User: The target is a nucleoside diphosphate kinase regulator from Sphingomonadales: MPSATQKAATRKPVIHISESDYDRIADLALRMERNSPDLAQQVLSEIDRARVHPDAKLPGNVVRIGSEVEFLDESSDTRRRVRLVMPFKADIAAGRISVMTSVGAGLIGLSEGQEINWPCPDGRPRVLRILAVVQSPEDEAAA

The starting nanobody, numbered sequentially along its chain, is: QVQLVESGGGLVQPGRSLRLSCAASGYDFWLYDEAWYRQAPGKQRELVASINVTGRANYADSVKGRFTISRDNGKNTVYLQMNSLKPEDTAVYYCNVLGLNYWGQGTQVTVSS

In silico complex, binder last:
């Protein structure tokens, strides 16, 4: 029996993912399943429901591995900027966040203007709105 | 600059409790999952507990039911409540940004009579 949130209410936005990102993220999630089972399940469930595109056909405003993402944290009314990367490239000082973190996994496949919601430890949901997505030069050239 | 500063360690008798704190600065704390590790003399550093950005926690089997990790995103702080302490819990406890090479200096916990 489907849950009320999946049947009658607005679900999480449909996400879009390139074939190469799908493959890389699925592989990462499977390798991390023993050590980070909740995150692996989150990631696998998201990409399993995603619309998969050939790499060249992914819309340019969609967050992919390599994208720089500006978003508004609506709870604090502050702007944040991160670059989504493979785990081995993660670096807080450089503003690079791994796709295999709770927030990084939540950003993948979203488009400019979309929102992400999740509960926070203080019991109030946090809402982040995607303001801008800038693709890496390599991805721009392939388009 | 990323900084993690642990506090709350000390010498306690078996069966007693301690609460460790980790003050984080220099990054957007709420974007990251956090962890406590420990290292006993002559042993490898081991994961004790982790907590994701939504507050979901995971624990090593050796501490389940006795330790509780929590976080306060408003104070940029991670806590480890350690109850029913045993001599085998004696170690230096480290705060860590989970999966990344950012560590605190550590705080010593010694459990002995």

Model: All structures and binding outcomes here are computed predictions, not assay results.

User: Is W30D/T54Y likely to strengthen binding?

Model: Yes, it is predicted to, and it becomes the running best. In CDR1, Trp30 lies against the target's Phe71, Asp73, Arg126 and Leu128. Asp30 instead forms salt bridges with target Arg80 and Arg126 and a backbone hydrogen bond to Arg126, although it sits near the like-charged Asp73 and binder Asp28 loses Arg80. In CDR2, Tyr54 keeps threonine's contact with target Trp118 but not Pro119. A polar residue may suit those arginines, but neither swap can be credited alone.

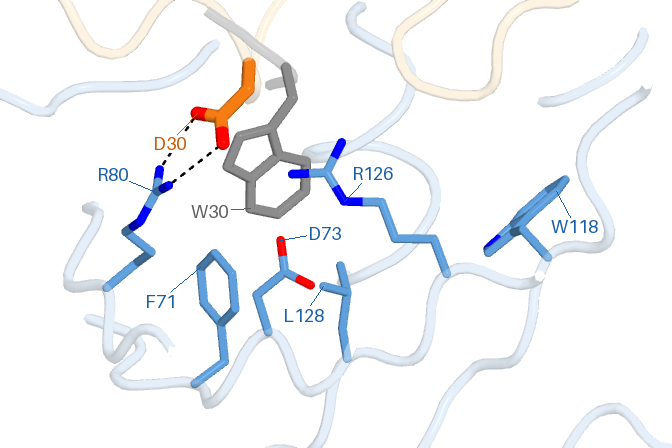
W30D, with the old side chain gray, the new one orange and target residues blue, including Asp73, Arg80 and Arg126. Each close-up shows one of several predicted models, with close polar atoms joined by dashes; the text goes by what most predictions agree on, which may be fewer bonds.

User: How does Y32F fare against the running best?

Model: It is predicted to fare worse. Phe32 keeps this CDR1 tyrosine's contacts with target Ile92 and Ile97 and adds Thr101 and Val103. However, the pose shifts, and binder Asp30 loses its Arg80 salt bridge and its backbone bond to Arg126. The hydroxyl may help position the loop.

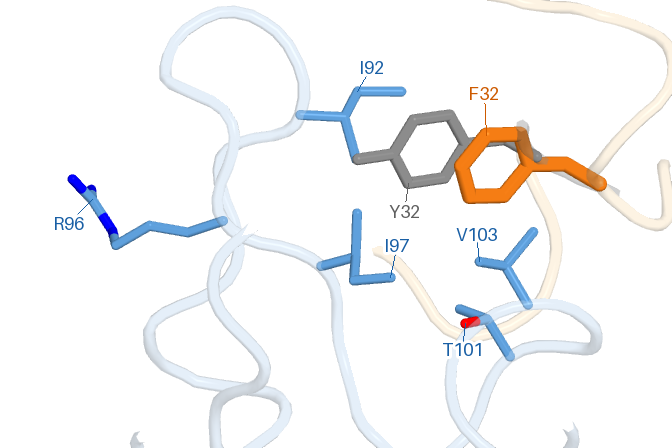
Y32F beside target Ile92, Ile97, Thr101 and Val103.

User: Is the effect of Y102W on affinity positive, negative or null?

Model: Negative, as modelled. In CDR3, Tyr102 rests against target Ile92 and hydrogen-bonds to its backbone. Tryptophan finds no lasting contact, perhaps because its larger ring cannot reproduce that geometry.

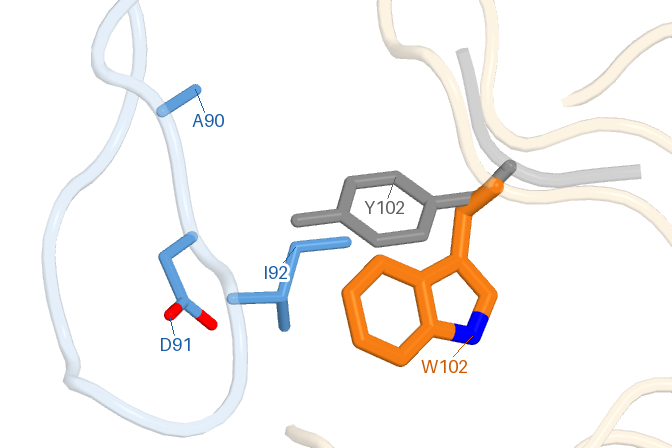
Y102W near target Ala90, Asp91 and Ile92.

User: Is Y102F likely to strengthen binding?

Model: No, it is predicted to weaken it. Phe102 lacks only the hydroxyl, yet loses both the hydrogen bond and the packing with target Ile92. Together with the tryptophan result, this suggests that the bond holds the ring in place.

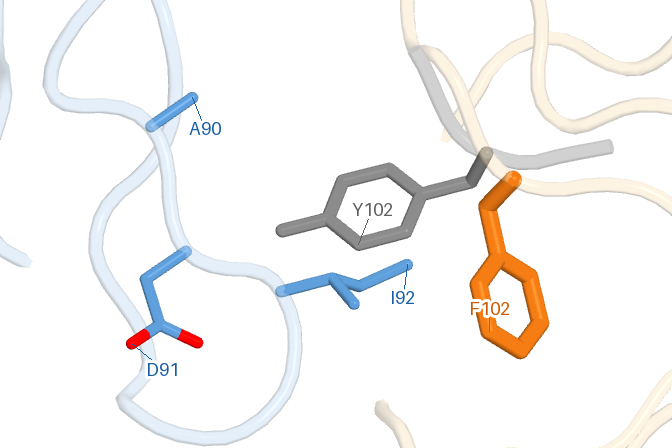
Y102F near target Ala90, Asp91 and Ile92.

User: How does the Y32P candidate compare?

Model: It fares worse in the prediction. Pro32 keeps target Ile92 but loses Ile97. Nearby, binder Leu31 leaves target Phe71, and Asp30 loses its backbone bond to target Arg126. Proline's short, constrained ring may distort CDR1.

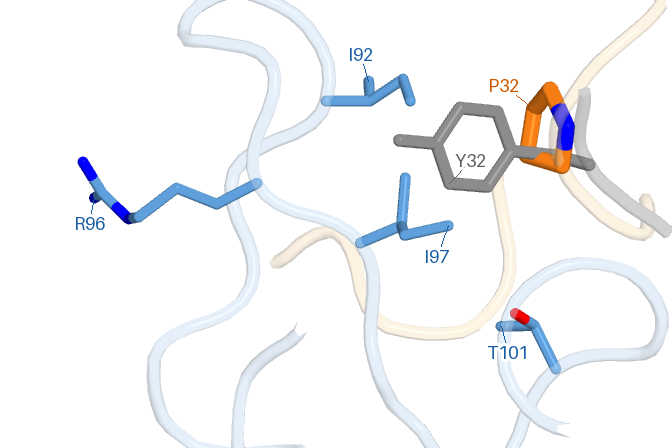
Y32P with target Ile92, Arg96, Ile97 and Thr101.

User: What effect does D28W have on affinity?

Model: The computed effect is negative. Asp28 in CDR1 only grazes target Arg80, whereas tryptophan lies against Arg80 and Val82. But binder Asp30 loses its backbone bond to target Arg126, and binder Val53 trades target Val103 for Ser102. Accommodating the bulk seems to cost more than it gains.

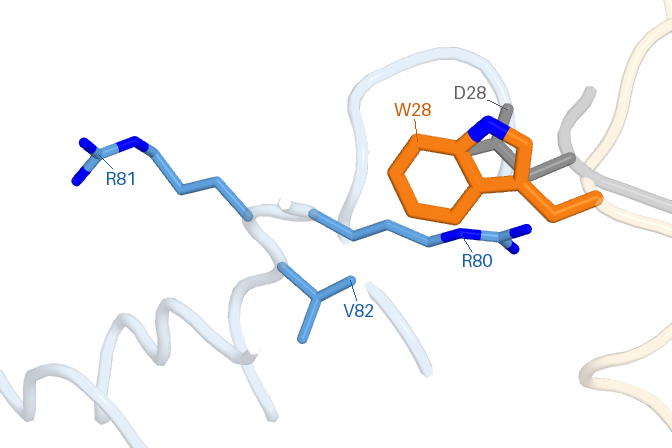
D28W beside target Arg80, Arg81 and Val82.

User: Is Y32L likely to improve binding?

Model: No, weaker binding is expected. Leu32 still meets target Ile92 but exchanges Ile97 for Thr101, and the backbone bond from binder Asp30 to target Arg126 disappears again. Hydrophobicity alone appears insufficient here.

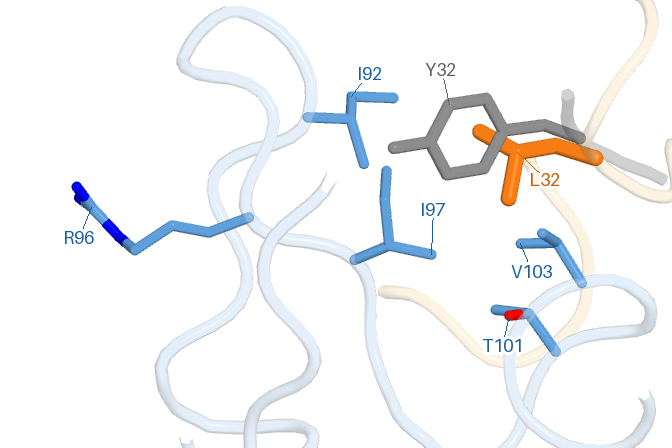
Y32L among target Ile92, Ile97, Thr101 and Val103.

User: How does L31R/Y32L fare?

Model: Far worse, by prediction. The binder's Leu31 normally touches target Phe71 and Val103, and its Tyr32 touches Ile92 and Ile97. This candidate cannot be placed reliably, so its contacts are unknown. Since Y32L alone does less harm, putting a charged arginine on that hydrophobic patch probably adds to the damage.

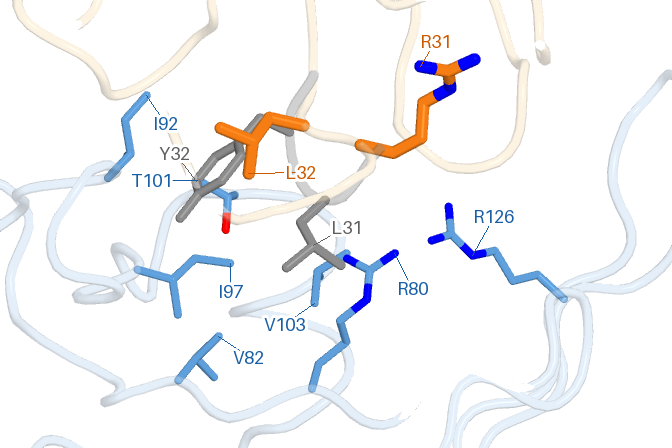
L31R/Y32L laid onto the earlier design's pose, with target Arg80, Ile92, Ile97, Val103 and Arg126.

User: Is the effect of D30S positive, negative or null?

Model: Positive, as computed, and this candidate becomes the running best. Ser30 gives up aspartate's salt bridges but hydrogen-bonds to target Arg80 and keeps the backbone bond to Arg126. Binder Asp28 regains its salt bridge with Arg80, and binder Val53 adds a backbone bond to Arg126. A small, neutral, polar side chain plausibly satisfies the arginines without repelling target Asp73.

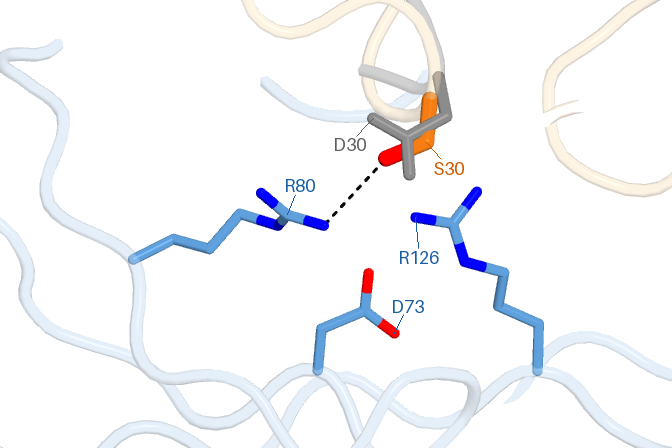
D30S among target Asp73, Arg80 and Arg126.

User: Is L31W likely to strengthen binding?

Model: No, the prediction is that it weakens it. Trp31 keeps leucine's contacts with target Phe71, Arg80 and Val103 and also reaches Val82, Ile97 and Trp118. Yet the binder shifts, and its Ser30 loses the backbone bond to target Arg126. The ring may be too large to fit without displacing CDR1.

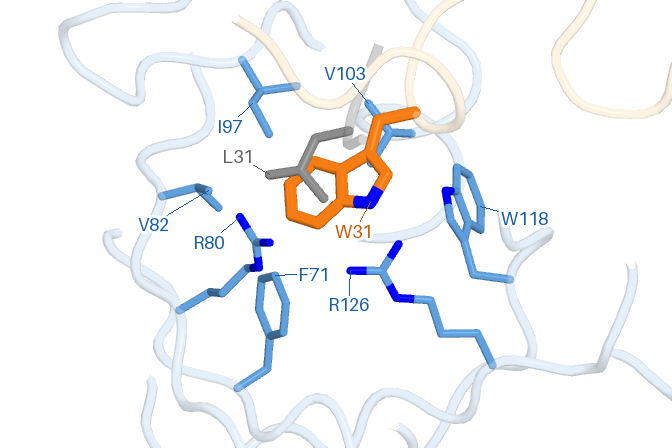
L31W with target Phe71, Arg80, Val82, Ile97, Val103 and Trp118.

User: How does G99Y fare against the running best?

Model: It is predicted to fare better and is carried forward. Gly99 in CDR3 has no stable contact, while tyrosine reaches target Ser36 and Leu39. Elsewhere, binder Tyr54 gains target Cys120 and binder Leu31 loses target Val103. The ring probably helps by covering surface that glycine leaves unused.

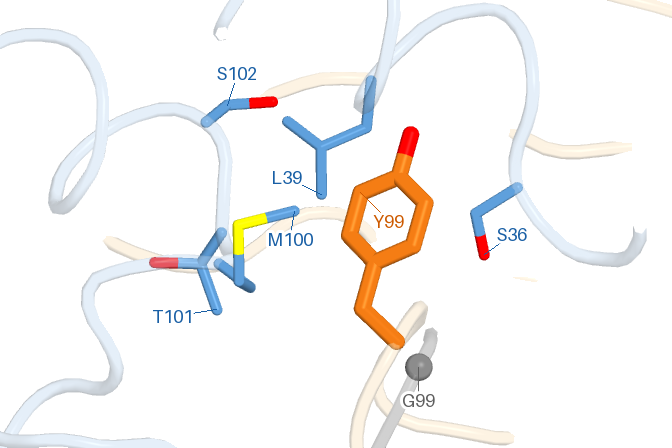
G99Y near target Ser36, Leu39 and Met100.

User: What is the effect of L100E on affinity?

Model: About null, as modelled, so leucine stays. This CDR3 residue trades contact with target Thr101 for Ile92, and binder Ser30 gains a hydrogen bond to target Arg126. Glutamate forms no salt bridge, and the changes may simply balance.

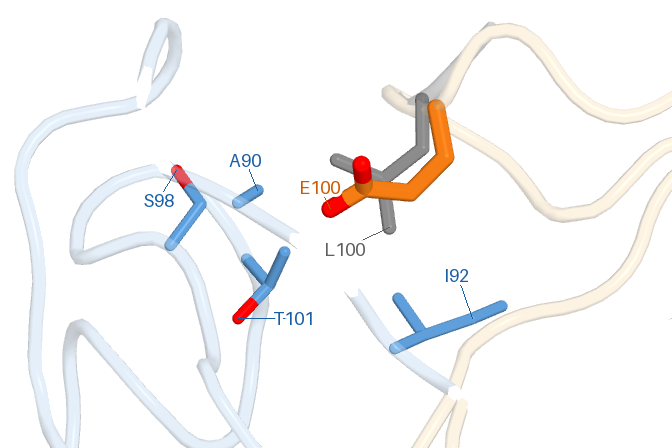
L100E beside target Ala90, Ile92 and Thr101.

User: Is N52D/L100E likely to strengthen binding?

Model: No, it is predicted to weaken it greatly. Asn52 in CDR2 has no persistent contact, and Asp52 only brushes target Ser102, while Glu100 leaves target Thr101 for Ala90 and Ile92. The pose moves, separating binder Val53 from target Trp118 and breaking the hydrogen bond from binder Ser30 to target Arg80. Because L100E alone is about neutral, N52D or the pairing of the new charges seems responsible, though position 52's contacts do not explain why.

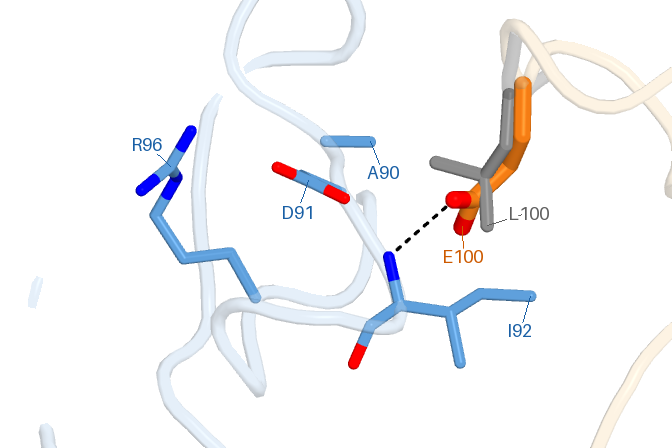
L100E, with the old binder laid onto the new pose, near target Ala90, Asp91, Ile92 and Arg96.

User: How does G26P/Y102N fare?

Model: It fares far worse in the prediction. Pro26 in CDR1 loses glycine's faint touch on target Ala93, and Asn102 loses tyrosine's packing and hydrogen bond with target Ile92. The binder shifts, and its Val53 loses the backbone bond to target Arg126. Removing Tyr102 probably hurts as before, but proline may also strain the loop, and their shares cannot be separated.

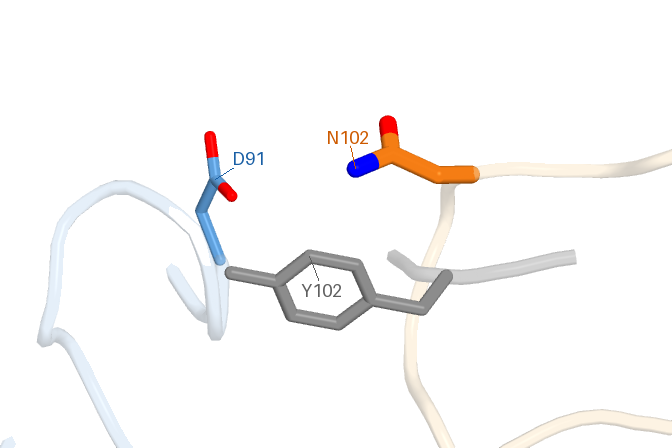
Y102N, with the old binder laid onto the new pose, near target Asp91.

User: With Ser30 and Tyr99 now in the binder, is the effect of Y32P positive, negative or null?

Model: Strongly negative, as computed. Proline again keeps target Ile92 and loses Ile97. Binder Ser30 loses its backbone bond to target Arg126, and framework Val2 leaves target Ile92 and Ala93. The loop still appears to depend on tyrosine.

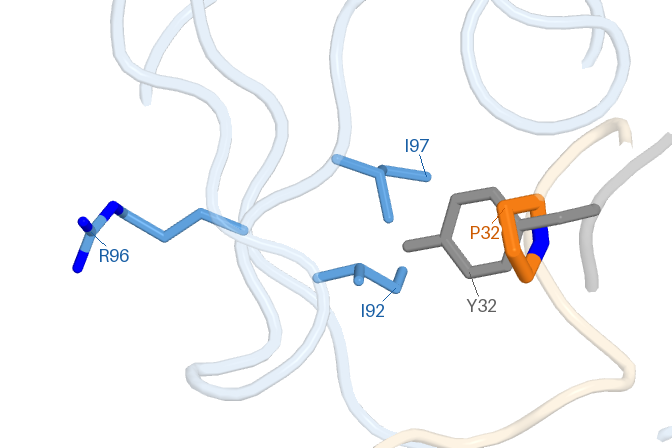
Y32P beside target Ile92, Arg96 and Ile97.

User: Which design comes out best overall?

Model: The candidate carrying W30S/T54Y/G99Y is predicted to bind far better than the start, with a confidently modelled interface. Its sequence is: QVQLVESGGGLVQPGRSLRLSCAASGYDFSLYDEAWYRQAPGKQRELVASINVYGRANYADSVKGRFTISRDNGKNTVYLQMNSLKPEDTAVYYCNVLYLNYWGQGTQVTVSS

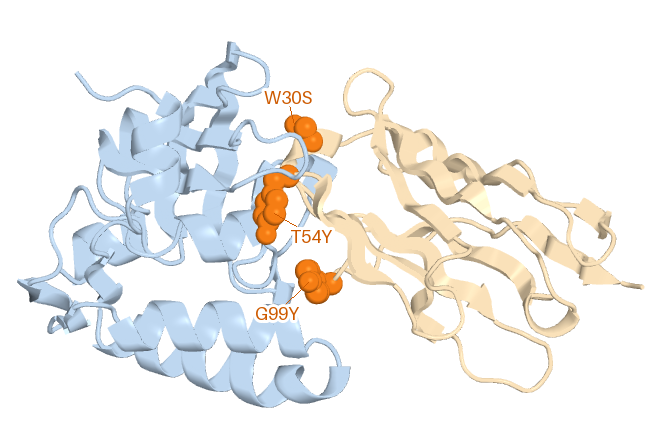
The whole final complex, target pale blue and binder pale orange, with side chains that differ from the start as orange spheres.

User: What does this target want from a binder?

Model: The predictions favor hydrophobic and aromatic side chains around target Ile92, supplied by the binder's Val2, Tyr27, Tyr32, Val97 and Tyr102. At 32 and 102, tyrosine beats every replacement tried, even phenylalanine.

Near target Arg80, Arg126 and Asp73, they favor a small, neutral hydrogen-bonding residue at binder position 30, with Asp28 providing the salt bridge. The backbone bond from position 30 to Arg126 seems worth protecting, since many poorer candidates lose it.

They also favor a medium-sized hydrophobic residue at binder position 31 against target Phe71, and tyrosine at 99 against target Ser36 and Leu39. Binder Val53 and Tyr54 cover target Trp118, though Tyr54's own benefit is untested, and position 100 accepts leucine or glutamate.

The predictions argue against tryptophan at binder positions 28 or 31, proline at 32, and the pairs L31R/Y32L, N52D/L100E and G26P/Y102N. Added bulk appears to pay when it reaches unused surface and leaves the existing hydrogen bonds intact.